Student: The target is a ubiquinol-cytochrome c chaperone domain-containing protein from Rhodospirillales.

Its sequence is: MPFSRFFKRRRFDDAANALYVALVEQSRQPAFYRDLGVADTLEGRYDMIILHAYMLFRRLGKGDDGGLRELSQETFDFMFNDMDQNLREMGVTDTGIGKRVQRMAEAFYGRTAAYDKALGQGGRALQQALGRNLYQGVMVPAETEDRMAAYVLAQMAHLDTIADATLLTGQITFIPLAE

The starting 94-residue minibinder is: SEAAEKARRNKKEGVANLKKLVELYKKLLDKLNKDEDADEEDNDSVKNFIKFSKDKIEKIEDDLAKDGDKVPVSDFHLNFQRFAIKFLERELAK

Computed backbone of the complex, before any changes:
Amino acid sequence: MPFSRFFKRRRFDDAANALYVALVEQSRQPAFYRDLGVADTLEGRYDMIILHAYMLFRRLGKGDDGGLRELSQETFDFMFNDMDQNLREMGVTDTGIGKRVQRMAEAFYGRTAAYDKALGQGGRALQQALGRNLYQGVMVPAETEDRMAAYVLAQMAHLDTIADATLLTGQITFIPLAE
Amino acid sequence: SEAAEKARRNKKEGVANLKKLVELYKKLLDKLNKDEDADEEDNDSVKNFIKFSKDKIEKIEDDLAKDGDKVPVSDFHLNFQRFAIKFLERELAK
Repeated sequence: MPFSRFFKRRRFDDAANALYVALVEQSRQPAFYRDLGVADTLEGRYDMIILHAYMLFRRLGKGDDGGLRELSQETFDFMFNDMDQNLREMGVTDTGIGKRVQRMAEAFYGRTAAYDKALGQGGRALQQALGRNLYQGVMVPAETEDRMAAYVLAQMAHLDTIADATLLTGQITFIPLAE
Repeated sequence: SEAAEKARRNKKEGVANLKKLVELYKKLLDKLNKDEDADEEDNDSVKNFIKFSKDKIEKIEDDLAKDGDKVPVSDFHLNFQRFAIKFLERELAK
């Protein structure tokens, strides 16, 4: 178990693990890659995890419960360590402490800021942010961008319906990609 | 409003966290400079993050002084900053 110590367990160890597993499982749904044009590469899968993490952390930040802030931090810590470890095991990332932290800051700061700005602007801003940050300039049909944006909006609306107490257990489900 | 107050609190914490990160990165840089086998690219990355953080601090502080909303600090950014502080504190304690 990550972060596990025999007698110094964190308050939300199980919930944070469950939230991270849920967001990774949703991010790996084949339809995103087969039907919605997300590159089935290490980078595309990484970008999908960041997108789903963004939606989850946005929801966790809406509650006033101090437990939700603590859970949000524990989930982030779990996610960062797991993603960094997986990249290192595949030989993709460097070993230097400074380079690892800088690369992760660039990945998380840029994408989450872009999605926040796009949601505040409305219109087609979300499609444009997805085009830059998920599709990385690879051409996809406008209908495909529209379907992905619609999924993101529906997922955020769904996450908004989940009670704070349920989030604190980590036992949530994401809605599937609409058919 | 509650949203405006949260945004202001986030900016204040963001500045405090970035100042702490600059302090920790300076200590890391000093430790790396004493290591004859230190990776020069790692030294450069540390210097770049110090500059990035100082530039960000200046922009956030200016936005706070103007009671603006042009340089937000999200909960996601705070999560990263807190993680990075803990991570660096552990590495420097070795």

Where does it sit?

Tutor: On a mostly helical site, where target F76, F80, M104, F108 and Y109 form a hydrophobic patch, with polar Q73, D77 and K99 nearby. The binder's third helix covers the patch, while its second meets target G96 to A105. All structures and binding effects here come from a prediction model, not from experiments.

Student: What does D39→Q + F76→W do to the binder?

Tutor: It is computed to be neutral, so the start remains our reference, the design to beat. Loop residue 39 loses its salt bridge to target K99. In the third helix, tryptophan keeps target Y54 and F108 but trades A53, F57, F76 and T112 for R58 and D116.

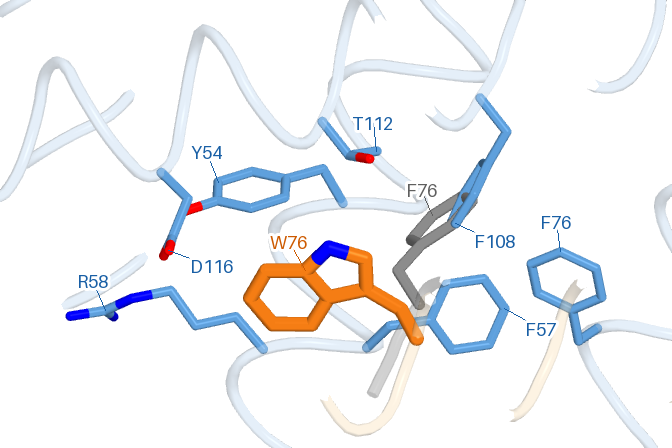
Binder F76→W near target Y54, R58 and F108, with the old side chain gray, the new one orange and target residues blue. Only one of the repeated predictions is pictured each time, with dashes for its possible hydrogen bonds; the discussion ignores those that don't recur across predictions.

Student: And S45→A + F76→I?

Tutor: This step is computed to be favorable and becomes the reference. In the second helix, alanine rests against target Q102, which serine hydrogen-bonded. Isoleucine keeps target Y54, F57, F108 and T112, releasing A53 and F76, and binder R90 gains a hydrogen bond to target N81. A smaller hydrophobe may suffice at 76, but neither edit can be credited alone.

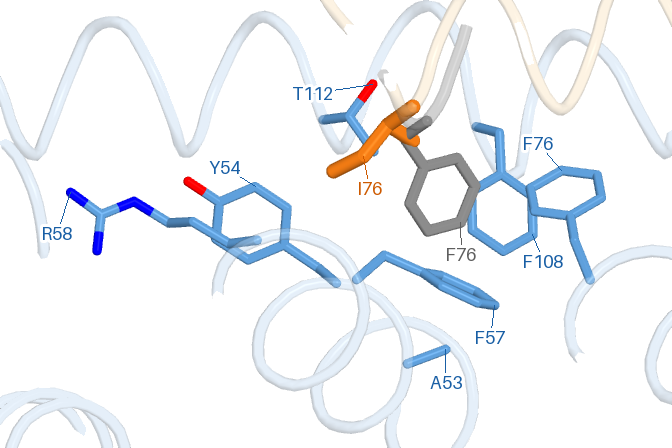
Binder F76→I among target Y54, F57, F108 and T112.

Student: How about L28→Y + F80→L?

Tutor: The pair is computed to be neutral and is dropped. Tyrosine in the first helix touches target I97, as leucine did. Leucine at 80, in the third helix, still meets target F76, F80, M104, A105 and Y109, suggesting that this patch does not require a ring.

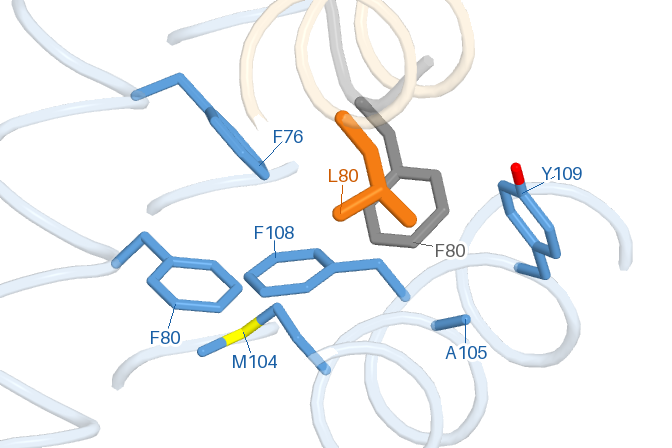
Binder F80→L against target F76, F80, M104 and Y109.

Student: What happens with F83→S?

Tutor: It is computed to be favorable and joins the reference. The third-helix phenylalanine lay against target F76, D77, F80, N81 and M104. Serine still touches both aromatics and hydrogen-bonds to target Q73 and D77. A small hydroxyl probably suits this polar border better than a ring that cannot satisfy those groups.

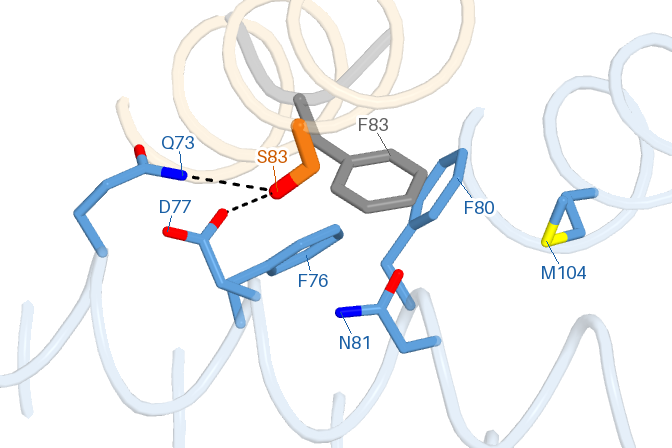
Binder F83→S beside target Q73, F76, D77 and F80.

Student: And N48→T + R82→T?

Tutor: That is computed to be neutral, so the reference stands. Binder 48, in the second helix, loses its faint contact with target Q102. Threonine at 82 stays against target Q73 without arginine's hydrogen bond, which therefore looks dispensable.

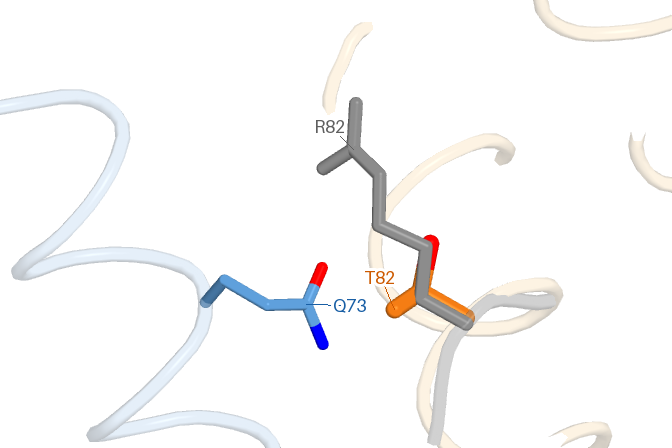
Binder R82→T next to target Q73.

Student: What about K86→R?

Tutor: The swap is computed to be neutral and is not kept. Either side chain forms a salt bridge from the third helix to target D77 while lying near the positive target R10, so attraction and repulsion presumably balance much as before.

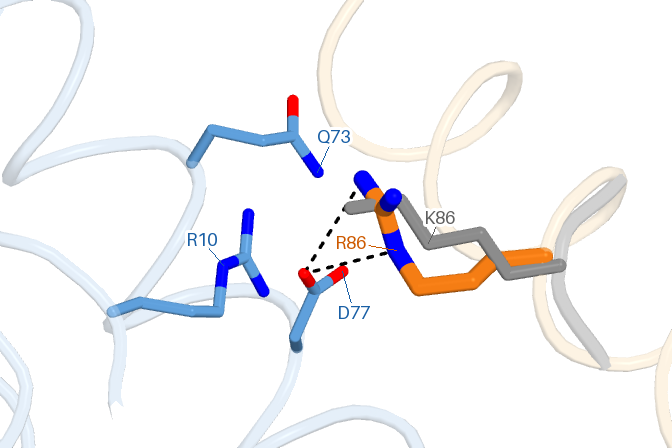
Binder K86→R with target R10, Q73 and D77.

Student: How does D39→R fare?

Tutor: Reversing this charge is computed to be neutral, leaving the reference unchanged. The loop loses its salt bridge to target K99, and arginine only grazes target D94. Binder D42 shifts its hydrogen bonding from the backbone of target G98 and K99 to that of G96. The bridge seems to matter little.

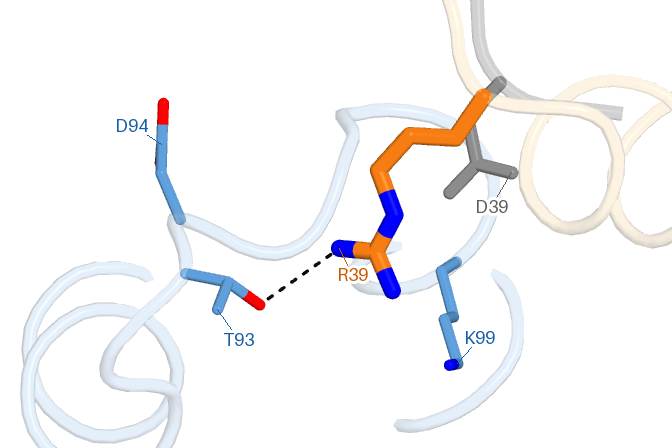
Binder D39→R near target D94 and K99.

Student: And L18→I + F80→R?

Tutor: This step is computed to be strongly unfavorable and is discarded. The binder cannot be placed reliably, so there are no new contacts to read. In the reference, binder L18 in the first helix just brushes target Y109, whereas binder F80 sits amid the hydrophobic patch. Burying a charge there is a plausible cause, though the edits are not separated.

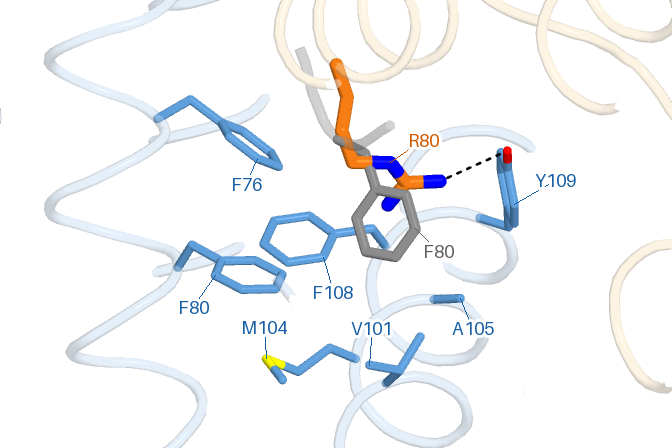
Binder F80→R with target F76, F80, M104, F108 and Y109.

Student: What does F80→W do?

Tutor: It is computed to be neutral, so phenylalanine stays. Tryptophan keeps target F76, F80, M104, A105, F108 and Y109 and also reaches V101. With the leucine variant, this suggests that hydrophobic character matters more here than size.

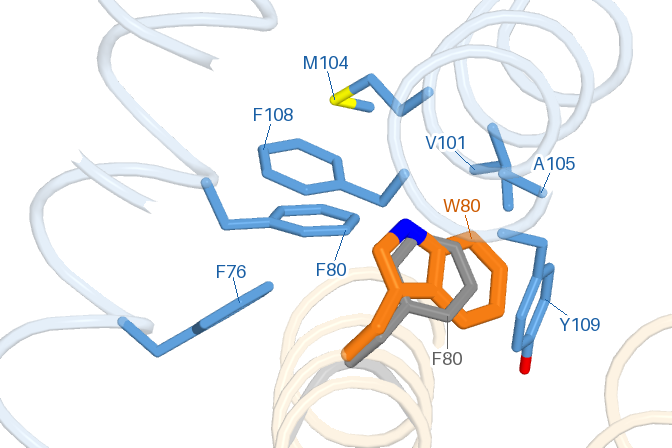
Binder F80→W among target F76, V101, M104 and Y109.

Student: What about Q81→Y + F87→L?

Tutor: Together they are computed to be neutral, and neither is kept. Both lie in the third helix. Position 81 loses its hydrogen bond to target Y109, while leucine at 87 holds target F80 and I97 but leaves D84 and V101. Binder L88 now meets target I97, perhaps compensating.

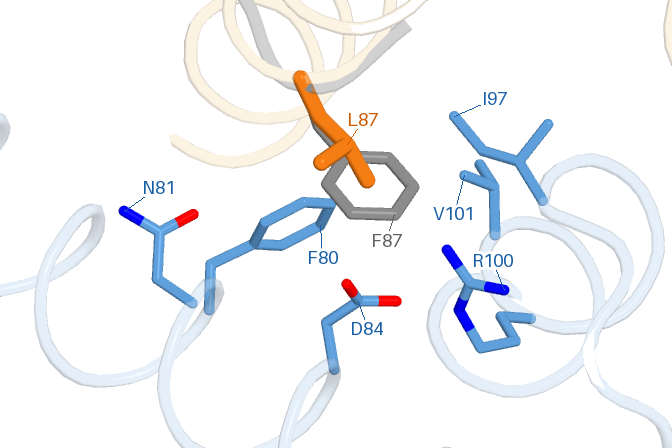
Binder F87→L near target F80, D84, I97 and V101.

Student: And H77→Q + F87→L?

Tutor: This too is computed to be neutral, and the reference holds. Glutamine in the third helix lies against target Y109 as histidine did, and leucine again retains target F80 and I97. Those contacts may be all that position 87 needs.

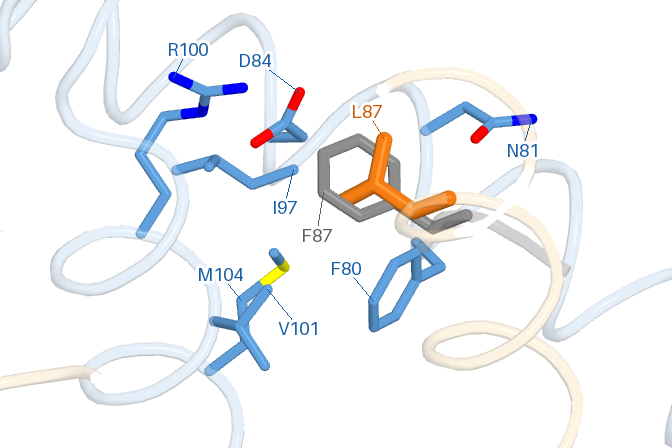
Binder F87→L with target F80, I97, V101 and M104.

Student: How does N79→Y do?

Tutor: It is computed to be neutral and is set aside. Tyrosine replaces a hydrogen bond to target S72 with packing, preserving the third helix's contacts with target Q73 and F76. Binder Q81 loses its hydrogen bond to target Y109. The added packing may offset the lost bonds.

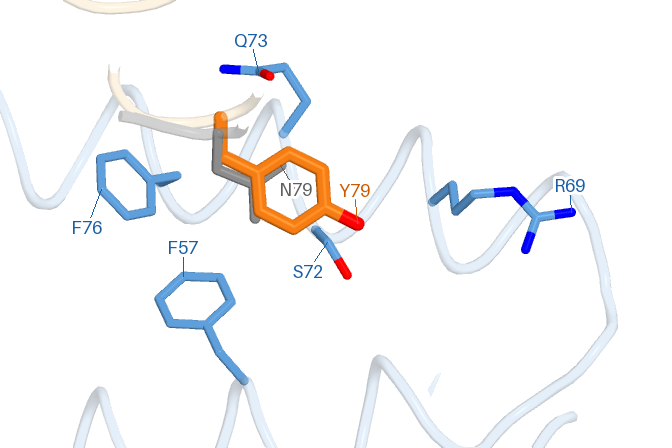
Binder N79→Y beside target S72, Q73 and F76.

Student: What happens with L18→N + D42→S?

Tutor: The pair is computed to be strongly unfavorable and is rejected. Binder D42, in the second helix, hydrogen-bonded to the backbone of target G98 and K99; neither new residue keeps a stable target contact. Serine may be too short to anchor there. Alternatively, since L18 hardly meets the target, a polar replacement may disturb the binder's own packing.

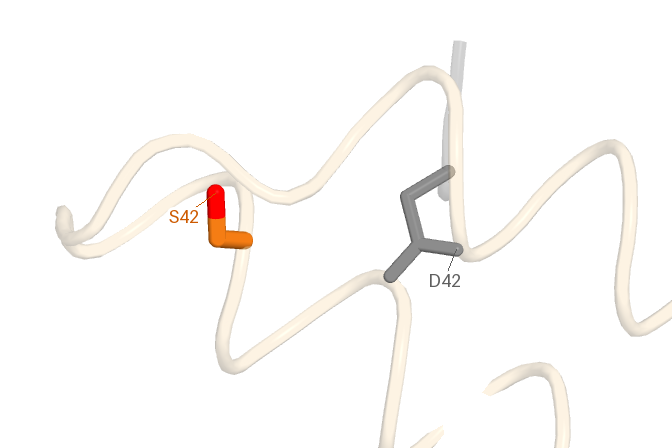
Binder D42→S, with the old binder overlaid on the new pose and no target residue near enough to draw.

Student: And K86→M?

Tutor: Methionine is computed to be neutral, so lysine remains. The salt bridge to target D77 becomes simple packing, and the like-charge pairing with target R10 disappears. Losing an attraction and a repulsion together may cancel out.

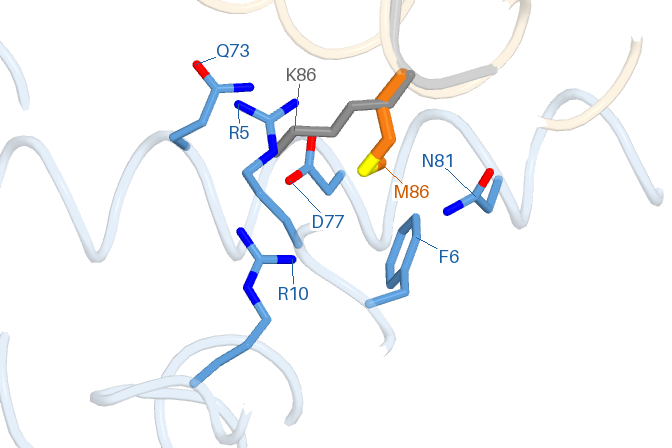
Binder K86→M near target R10, D77 and N81.

Student: What about A84→S?

Tutor: That edit is computed to be neutral and is not carried forward. Alanine in the third helix rests on target F80, which serine only skims. The hydroxyl finds no target partner, so it apparently adds nothing.

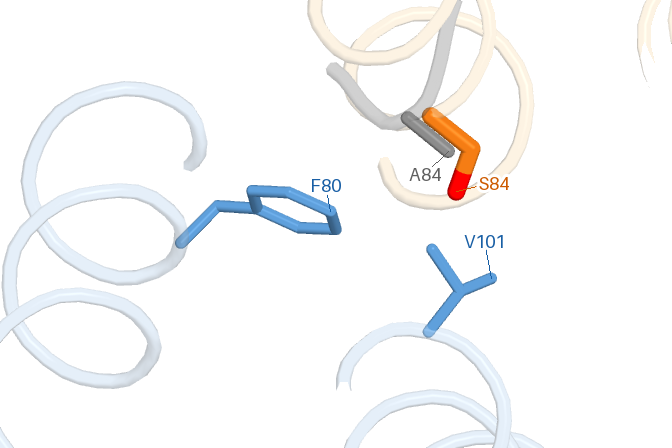
Binder A84→S with target F80 and V101.

Student: How does F49→L fare?

Tutor: It is computed to be favorable, giving a new reference. Phenylalanine in the second helix scarcely reached target A105, whereas leucine settles against target V101 and Q102. Binder A45 also gains packing on target G98 and Q102, and binder F52 on target Y109. The smaller, branched side chain probably lets this helix seat more snugly.

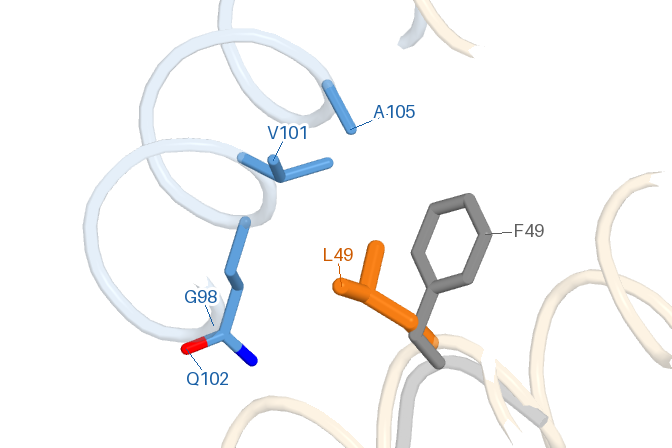
Binder F49→L among target V101, Q102 and A105.

Student: And F87→Y?

Tutor: It is computed to be neutral, so the reference stays. Tyrosine preserves the ring's packing and adds hydrogen bonds to target D84, R88 and R100. The contacts do not explain why this brings no gain.

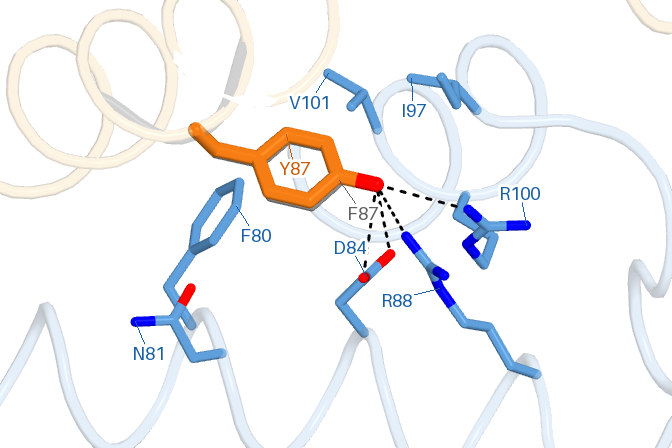
Binder F87→Y beside target D84, R88, I97 and R100.

Student: What does D39→N + D42→Q do?

Tutor: This step is computed to be neutral and is not adopted. Binder positions 39 and 41 lose their salt bridges to target K99. Glutamine at 42 keeps the hydrogen bonds to the backbone of target G98 and K99 and adds one to target D94, suggesting that hydrogen bonding matters more here than charge.

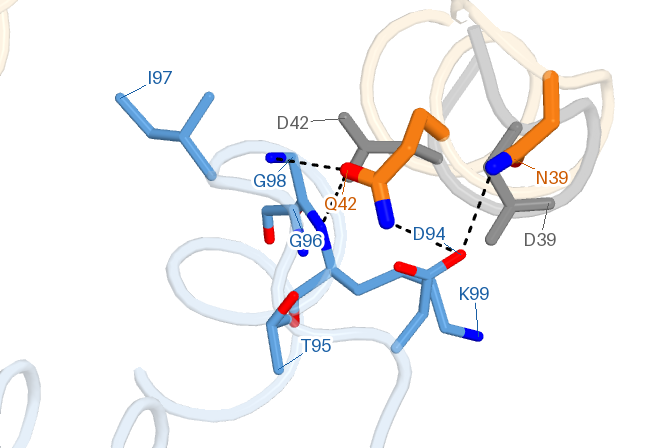
Binder D39→N + D42→Q near target D94, G98 and K99.

Student: Which design ranks best overall?

Tutor: The one carrying S45→A + F49→L + F76→I + F83→S. Against the start it is computed to be strongly favorable, with a confidently predicted interface.

Its sequence is: SEAAEKARRNKKEGVANLKKLVELYKKLLDKLNKDEDADEEDNDAVKNLIKFSKDKIEKIEDDLAKDGDKVPVSDIHLNFQRSAIKFLERELAK

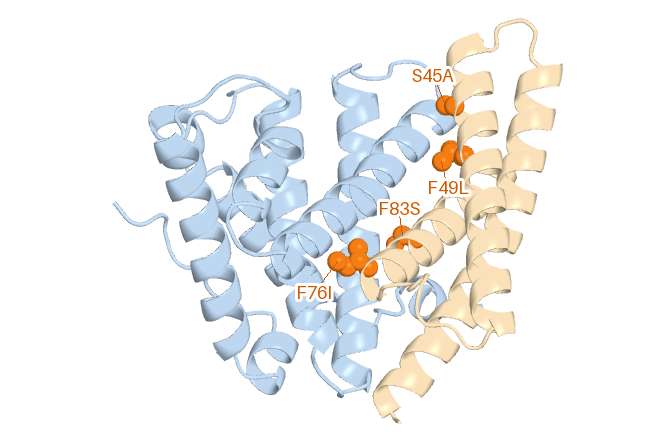
The whole final complex, with the target pale blue, the binder pale orange and side chains that differ from the start as orange spheres.

Student: So what does this target want from a binder?

Tutor: The predictions favor a third helix with hydrophobic side chains at binder 76, 80 and 87: isoleucine near target Y54 and F57, an aromatic or leucine in the central patch, and another by target F80 and I97. At binder 83 they favor a small polar residue that hydrogen-bonds to target Q73 and D77. In the second helix they favor leucine at 49, alanine at 45 (seen only alongside isoleucine at 76), and a side chain at 42 that reaches the target backbone at G98 and K99.

Larger aromatics and altered charges at binder 39 or 86 bring no predicted gain. The predictions argue against a charge at binder 80, serine at 42 and replacing L18, with the caution that both strongly unfavorable steps alter L18, so the blame cannot be divided.